# Nanobody swaps against a Bacillales ABM domain-containing protein

The target is an ABM domain-containing protein from Bacillales.

Target sequence: MNKFGLYTKFTTHEGRRDELAGMLLEAAQGMASVEGCDVYAINIPDEDPTGVWVTEVWNDSSAHQASLSLEEAKSLIQKARPLIAGIEQIKLTTLGGKGI

Starting nanobody, numbered sequentially: DVQLVESGGGLVQPGGSLRLSCAASGFTSSILAMSWFRQAPGKEREFIGAIILSYGMTYYADSEKGRFTISRDNSKNTLYLQMNSLRPEDTAVYYCAASKRYAEDPEAVVNYWGQGTLVTVSS

Here is the predicted structure of the unmutated complex.
Amino acid sequence: MNKFGLYTKFTTHEGRRDELAGMLLEAAQGMASVEGCDVYAINIPDEDPTGVWVTEVWNDSSAHQASLSLEEAKSLIQKARPLIAGIEQIKLTTLGGKGI
Amino acid sequence: DVQLVESGGGLVQPGGSLRLSCAASGFTSSILAMSWFRQAPGKEREFIGAIILSYGMTYYADSEKGRFTISRDNSKNTLYLQMNSLRPEDTAVYYCAASKRYAEDPEAVVNYWGQGTLVTVSS
């Protein structure tokens, strides 16, 4: 069955990538208890010192939206905002694949 | 086609409050943020604040001192700007905007503008 996929690129201010990545890794640990989340991976590109990419797969967009209503998620994003110079997202229909 | 319609502007006395509304229609899943800007007579348009829709995260211009609050009603696809302790310097046309991305210069990434609503703060 098709699922909701999301690629998010955060662009940080110079020198702040690892700090943001650390915050997002902490959030990813909390995803273990979140129903409807199949993939929540934090990535840094090999050649972009300000980029942090998050790969997500959810049962549907409603499950994803419910996760953002959690107070922990809201608090984390507000704390991270000063590190973030840009955000881009690509919303996807995930057709399937290994690990899903 | 995204359309943004502001309302709630008008004449208010100094120290007063106003709540502006921005009704959005034609919204697509590609819209990342909604924002408020204002332009006083003879001045450049300035950013007030925004909400990142997928995260529910609000943020404000560094110059904002906590008198204005942005909120959203997801069920009605409506963005609000609550303005308190208004001063004559707040007199401006207030614009709602929507963007597909967030960037350090919020105006540079605006994809859609409303027509604006006039707020006049006068004794």
């Amino acid at each position: 069955m098709n699922k909701f996929g999301l690629y998010t690129k955060f662009t940080t201010h110079e020198g702040r990538r690892d700090e943001l990545a650390g915050m997002l890794l902490e959030a990813a640990q909390g995803m273990a208890s979140v129903e409807g989340c199949d993939v929540y991976a934090i990535n840094i590109p090999d050649e972009d010192p300000t980029g942090v990419w998050v790969t997500e797969v959810w049962n549907d967009s409603s499950a994803h939206q419910a996760s953002l209503s959690l107070e922990e998620a809201k608090s984390l994003i507000q704390k991270a905002r000063p590190l973030i110079a840009g955000i881009e997202q690509i919303k996807l229909t995930t057709l399937g694949g290994k690990g899903i | 086609d995204v359309q943004l319609v502001e309302s709630g502007g008008g004449l208010v006395q100094p120290g007063g409050s106003l709540r502006l509304s921005c009704a959005a229609s034609g919204f697509t899943s590609s819209i990342l943020a909604m924002s408020w800007f204002r332009q006083a007579p003879g001045k450049e348009r300035e950013f007030i604040g925004a909400i990142i829709l997928s995260y529910g995260m609000t943020y404000y211009a560094d110059s904002e001192k906590g008198r204005f609050t942005i909120s959203r009603d997801n069920s009605k696809n409506t963005l609000y700007l609550q303005m308190n302790s208004l001063r004559p310097e707040d007199t401006a046309v207030y614009y709602c905007a929507a963007s597909k991305r967030y960037a350090e210069d919020p105006e540079a990434v605006v994809n859609y503008w409303g027509q604006g609503t006039l707020v006049t703060v006068s004794s």

All structures and effects on binding here are computed predictions, not measurements.

## Trial 1: Y to W at position 55

Binder Y55, in CDR2, lies against target F10, L68, I77 and I87 and hydrogen-bonds to Q89. What does tryptophan do here?

Prediction: Binding is stronger in silico, and this becomes the working design. W55 loses the hydrogen bond but keeps all four hydrophobic partners, which its larger ring may cover better. Elsewhere, binder I52 meets target I87, Y59 bonds to target R81's backbone and R101 forms a salt bridge with target E88, while binder Y102 loses some packing.

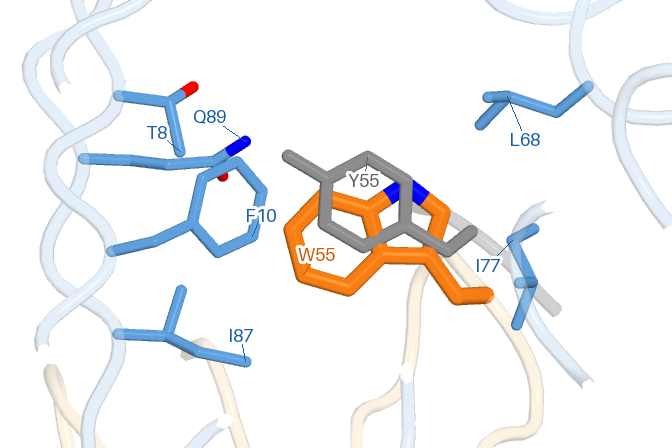
Y to W at position 55, with the old side chain gray, the new one orange and target residues, including F10, L68, I77 and I87, blue. These views use one predicted model apiece and draw its polar contacts as dashes; only those that persist from model to model count as bonds in the text.

## Trial 2: L to I at position 32, Y to N at 102, E to R at 104

L32 in CDR1 contacts target I87 and Q89. In CDR3, Y102 touches target A85, and Y102 and E104 make backbone hydrogen bonds with target I87 and A85, respectively. How do the three swaps fare?

Prediction: The predicted loss is large, and no reliable pose emerges. Removing the aromatic ring or reversing the charge could contribute, but neither is isolated.

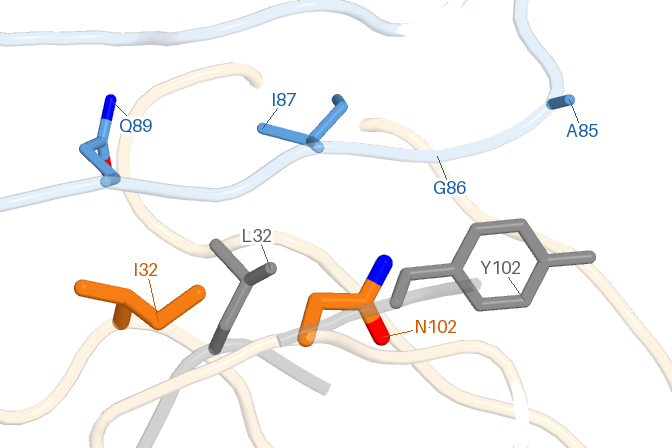
Y to N at position 102 and L to I at 32, beside target A85, G86, I87 and Q89.

## Trial 3: L to D at position 32, M to E at 57, T to W at 58

Binder L32 rests on target I87 and Q89, M57 lies against target I77 and R81, and T58 grazes R81. What follows from replacing all three?

Prediction: Predicted binding is far weaker, and the nanobody cannot be placed with confidence. Burying acids against hydrophobic residues may be costly, though the tryptophan could also matter.

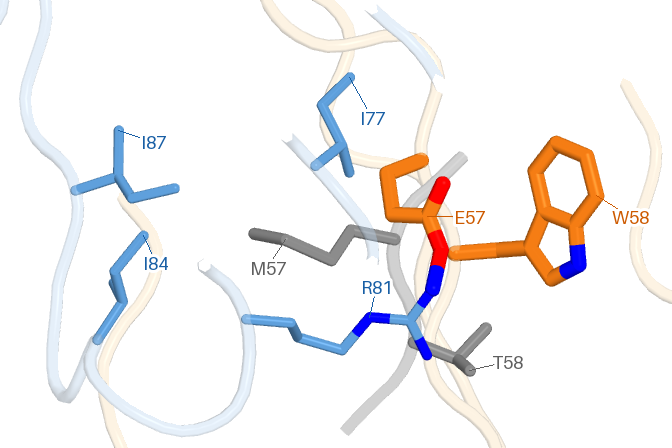
M to E at position 57 and T to W at 58, near target I77, R81, I84 and I87.

## Trial 4: N to D at position 111

N111 in CDR3 has no stable target contact. Does a negative charge here matter?

Prediction: Modelled binding is about level, so the swap is not kept. D111 likewise finds no partner.

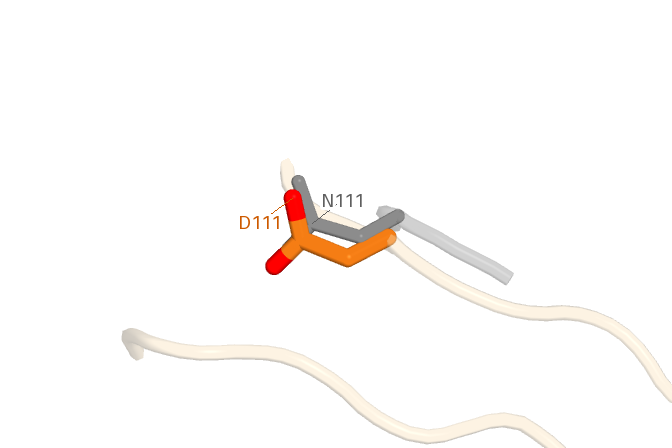
N to D at position 111, with no target residue nearby.

## Trial 5: T to W at position 58

T58 in CDR2 only brushes target R81. How does tryptophan do alone?

Prediction: It underperforms in silico, and threonine stays. W58 gains a backbone hydrogen bond to target R81, so the contacts do not explain the loss.

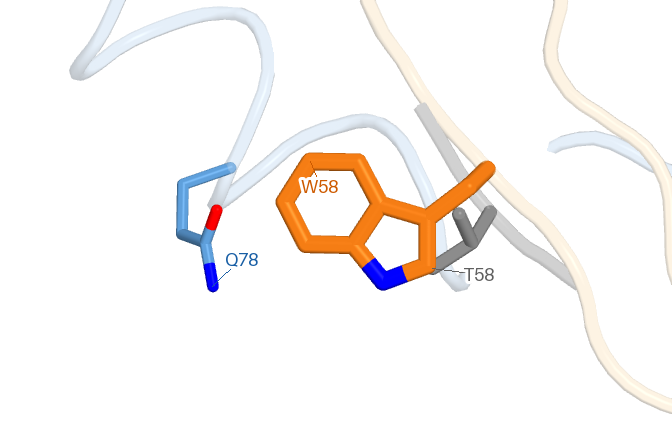
T to W at position 58, near target Q78.

## Trial 6: P to M at position 106

P106 in CDR3 makes no lasting contact with the target. What happens with methionine?

Prediction: This is a predicted gain, and M106 joins the working design. It has no steady contact either, but binder W55 now reaches target T8, and Y102 regains target G86 and I87. Removing proline's backbone constraint may let the loop settle better.

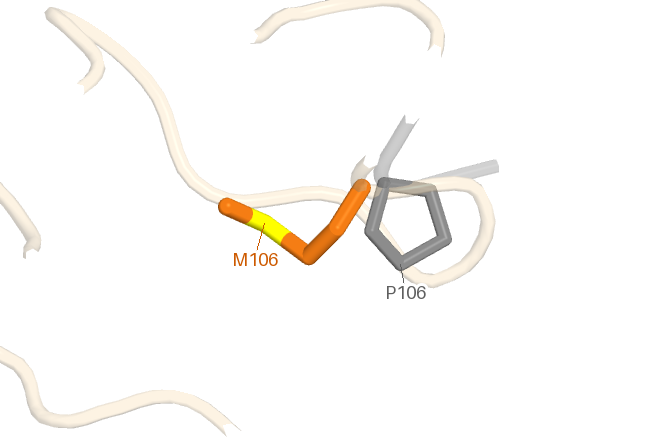
P to M at position 106, with no target residue nearby.

## Trial 7: N to D at position 111

Binder N111 still lacks a target partner. How does aspartate fare alongside M106?

Prediction: Predicted binding hardly moves, and N111 stays. D111 remains unengaged, although binder E104 gains a hydrogen bond to target H13.

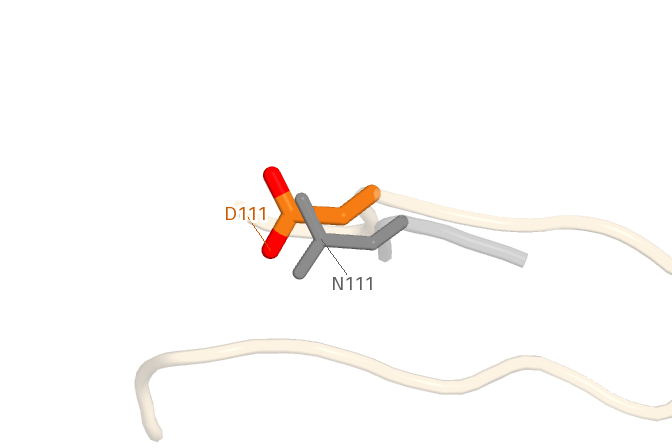
N to D at position 111, with no target residue in range.

## Trial 8: A to S at position 103

A103 in CDR3 lightly touches target A85 and G86. What does adding a hydroxyl do?

Prediction: The designs roughly tie in silico, so the swap is set aside. S103 makes the same light contacts, suggesting that either small residue fits. Binder E104 again bonds to target H13.

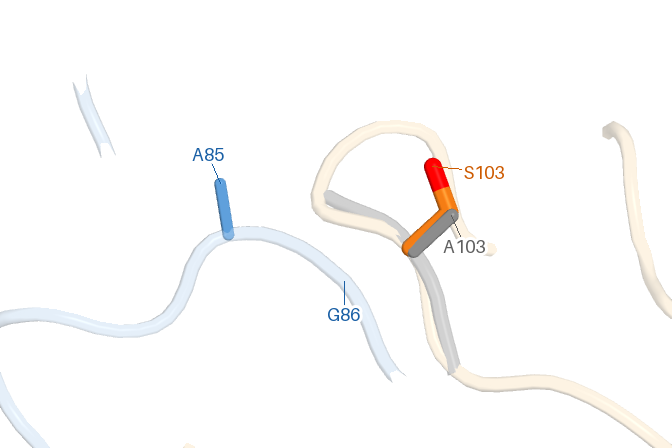
A to S at position 103, beside target A85 and G86.

## Trial 9: W to L at position 55

Binder W55 covers target T8, F10, L68, I77 and I87. How does leucine compare?

Prediction: Predicted binding is weaker, and W55 stays. L55 reaches only target L68 and I77, probably because it is too small to span this largely hydrophobic patch.

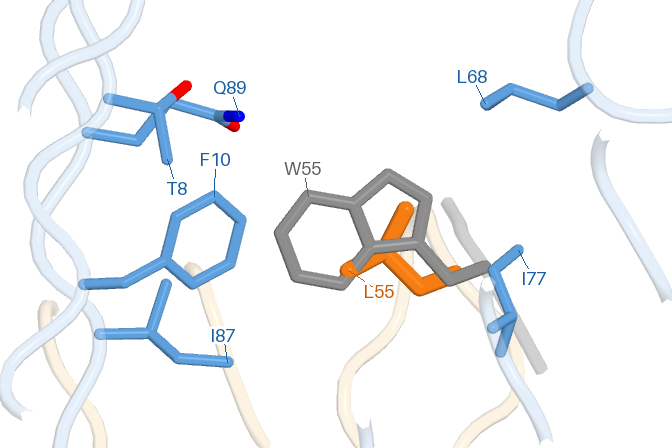
W to L at position 55, among target T8, F10, L68, I77 and I87.

## Trial 10: Y to G at position 102

Binder Y102 lies along target strand residues A85, G86 and I87, bonding backbone to backbone with I87. What happens without its side chain?

Prediction: A large predicted loss follows. G102 only grazes target I87, and the pose shifts. Binder S54 gains a hydrogen bond to target Q89, but binder S29, W55 and Y59 lose links to target K91, T8 and R81, respectively. The ring probably steadies a backbone pairing that flexible glycine cannot hold.

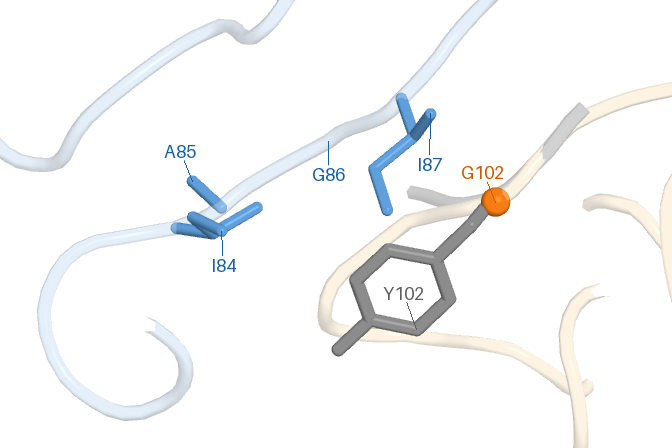
Y to G at position 102, along target I84 through I87.

## Trial 11: T to I at position 58

Binder T58 sits just within reach of target R81. What does isoleucine change?

Prediction: Computed binding is essentially unchanged, and T58 stays. The similarly branched I58 makes the same faint contact, suggesting that the hydroxyl contributes little.

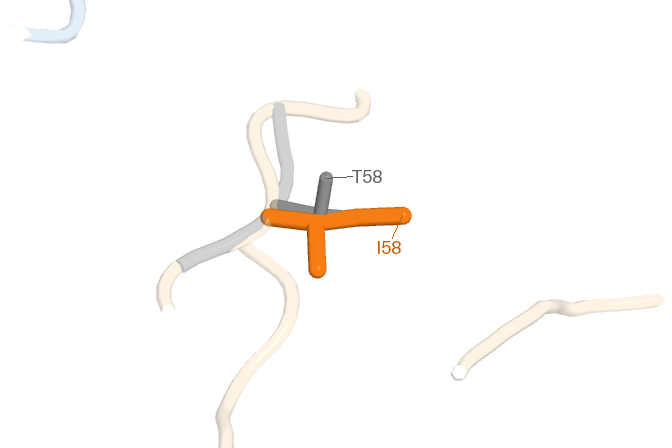
T to I at position 58, with no target residue close enough to show.

## Trial 12: Y to W at position 102

Binder Y102 covers target A85 through I87 and pairs with I87's backbone. How does a larger ring fare?

Prediction: It underperforms the working design in silico. W102 keeps those contacts and adds target I84, while binder S54 and E104 bond to target Q65 and H13. However, the same links to target K91, T8 and R81 vanish as with glycine. Fitting the extra bulk may disturb the wider interface.

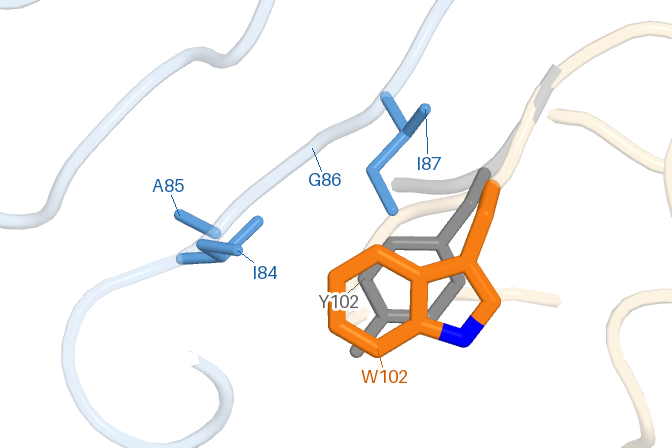
Y to W at position 102, along target I84 through I87.

## Trial 13: W to Y at position 55, A to S at 103, E to T at 104

Binder W55 spans target T8 and the hydrophobic patch, and A103 brushes target A85 and G86. E104 contacts target H13 and A85, pairing with A85's backbone. What do these swaps do together?

Prediction: Predicted binding is stronger, and all three enter the working design. Y55 loses target T8 but keeps the patch and restores the Q89 hydrogen bond. S103 keeps the light contacts, T104 holds target A85 without H13, and T58 gains a backbone bond to target R81. The added hydrogen bonds may help, but no single swap can be credited. Tyrosine trailed tryptophan earlier, so context appears to matter.

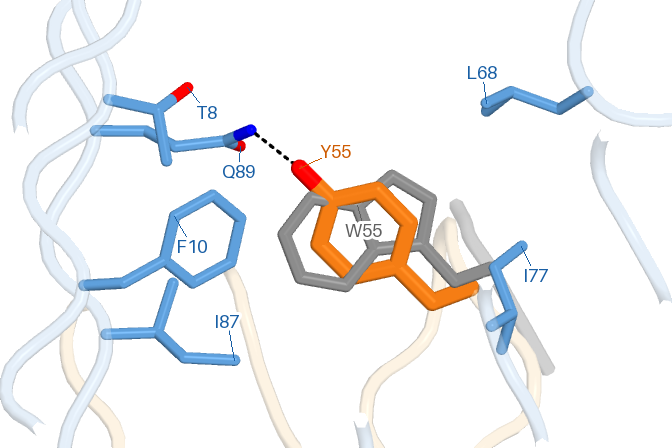
W to Y at position 55, among target F10, L68, I77, I87 and Q89.

## Trial 14: T to W at position 58, Y to N at 102, S to L at 103

Binder T58 makes a backbone bond to target R81, Y102 lines target A85 through I87, and S103 skims target A85 and G86. How does this combination fare?

Prediction: It falls far behind in silico, with no dependable pose. Tryptophan at 58 and losing the ring at 102 were each unfavorable alone and may both contribute. The leucine's effect is unknown.

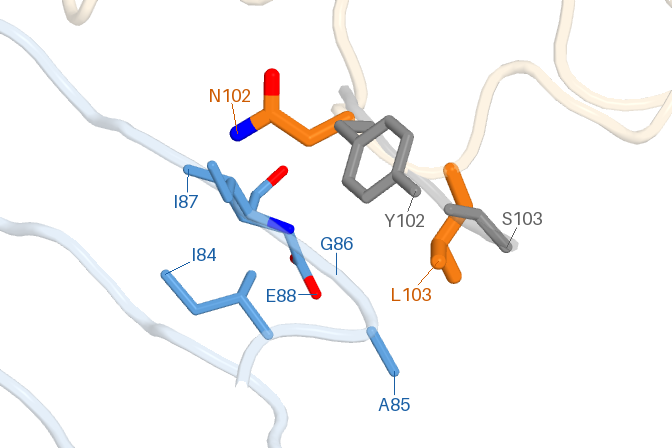
Y to N at position 102 and S to L at 103, laid onto the earlier pose beside target I84 through E88.

## Trial 15: T to I at position 58, T to E at 104, N to D at 111

Binder T58 and T104 make backbone bonds to target R81 and A85, respectively, while N111 has no steady partner. What is the effect of swapping all three?

Prediction: Modelled binding is about the same, and none is kept. E104 holds target A85 and adds packing and a hydrogen bond with H13. I58 loses the backbone bond and binder R101 its salt bridge to target E88, so the changes may cancel.

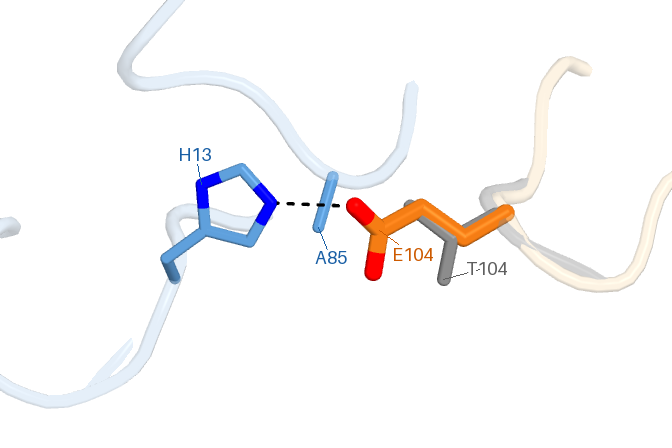
T to E at position 104, beside target H13 and A85.

## Trial 16: S to G at position 99

S99 in CDR3 has no consistent target contact. Does glycine's flexibility matter here?

Prediction: No clear change in binding is predicted, and S99 stays. G99 does not engage the target either.

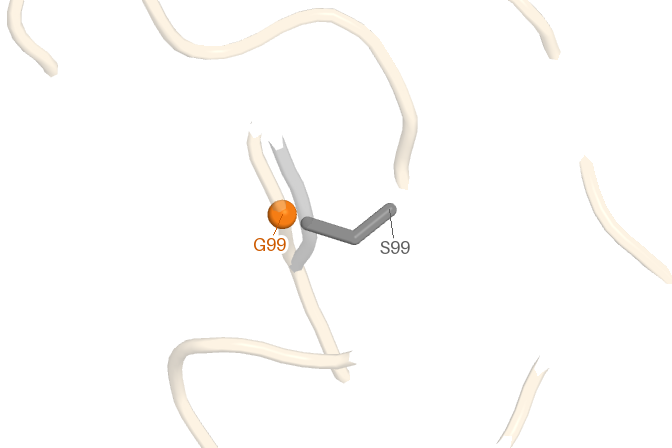
S to G at position 99, with no target residue nearby.

## Trial 17: T to Y at position 104

Binder T104 rests on target A85 and pairs with its backbone. What does an aromatic ring do here?

Prediction: The swap brings a predicted loss and is dropped. Y104 keeps both interactions and adds target H13, so the contacts leave the result unexplained.

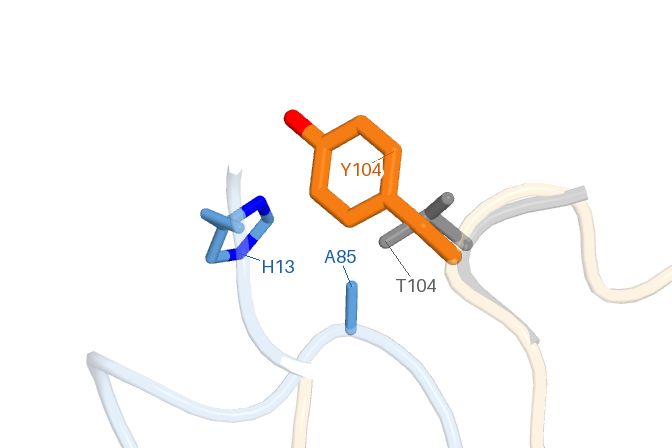
T to Y at position 104, beside target H13 and A85.

## Trial 18: G to S at position 56, T to I at 58, T to E at 104

G56 in CDR2 has no regular partner, while T58 and T104 make backbone bonds to target R81 and A85. How does this trio compare?

Prediction: It roughly matches the working design in silico and is not adopted. S56 finds no partner, I58 loses the backbone bond, and E104 adds packing and a hydrogen bond with target H13, perhaps an even trade.

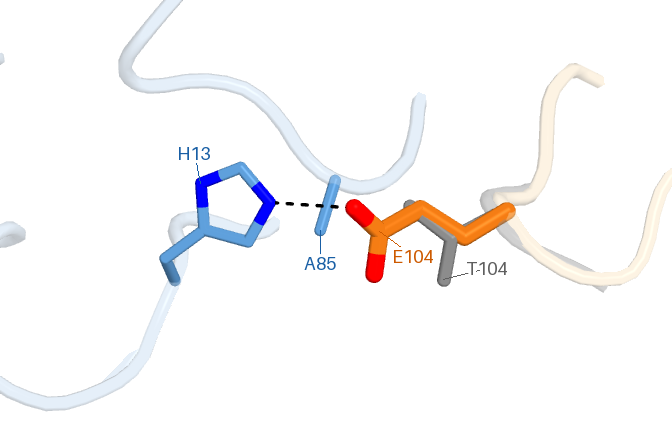
T to E at position 104, near target H13 and A85.

## Trial 19: Y to L at position 55

Binder Y55 contacts target F10, L68, I77 and I87 and hydrogen-bonds to Q89. What does leucine do in this setting?

Prediction: Binding is expected to weaken, so Y55 stays. L55 only skims the four hydrophobic residues and cannot make the hydrogen bond, again suggesting that the patch favors a broad ring.

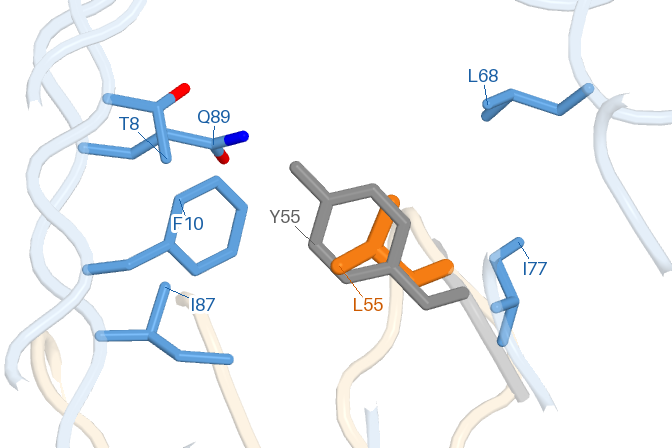
Y to L at position 55, among target F10, L68, I77, I87 and Q89.

## What this target wants from a binder

The best design comes from trial 13 and far outperforms the start in silico. It carries A to S at position 103, E to T at 104 and P to M at 106.

Final nanobody: DVQLVESGGGLVQPGGSLRLSCAASGFTSSILAMSWFRQAPGKEREFIGAIILSYGMTYYADSEKGRFTISRDNSKNTLYLQMNSLRPEDTAVYYCAASKRYSTDMEAVVNYWGQGTLVTVSS

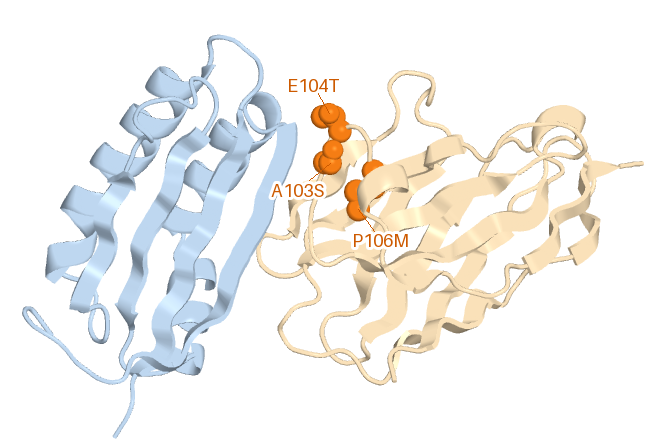
The final complex, with the target pale blue, the binder pale orange and side chains that differ from the start as orange spheres.

The predictions favor two aromatic anchors on the binder. Position 55 takes tyrosine or tryptophan against target F10, L68, I77 and I87. Position 102 does best with tyrosine along the target strand, where the backbones of binder 102 and 104 pair with target I87 and A85. Around these anchors, hydrophobic L32, I52 and M57 add packing, S29, T58 and Y59 add hydrogen bonds, and R101 pairs with target E88.

The predictions also favor methionine over proline at binder position 106. They accept alanine or serine at 103, threonine or glutamate at 104, and threonine or isoleucine at 58. They disfavor leucine at 55, tryptophan at 58, glycine or tryptophan at 102 and tyrosine at 104, along with the combinations that put asparagine at 102 or acids at 32 and 57. An added contact does not by itself ensure stronger predicted binding.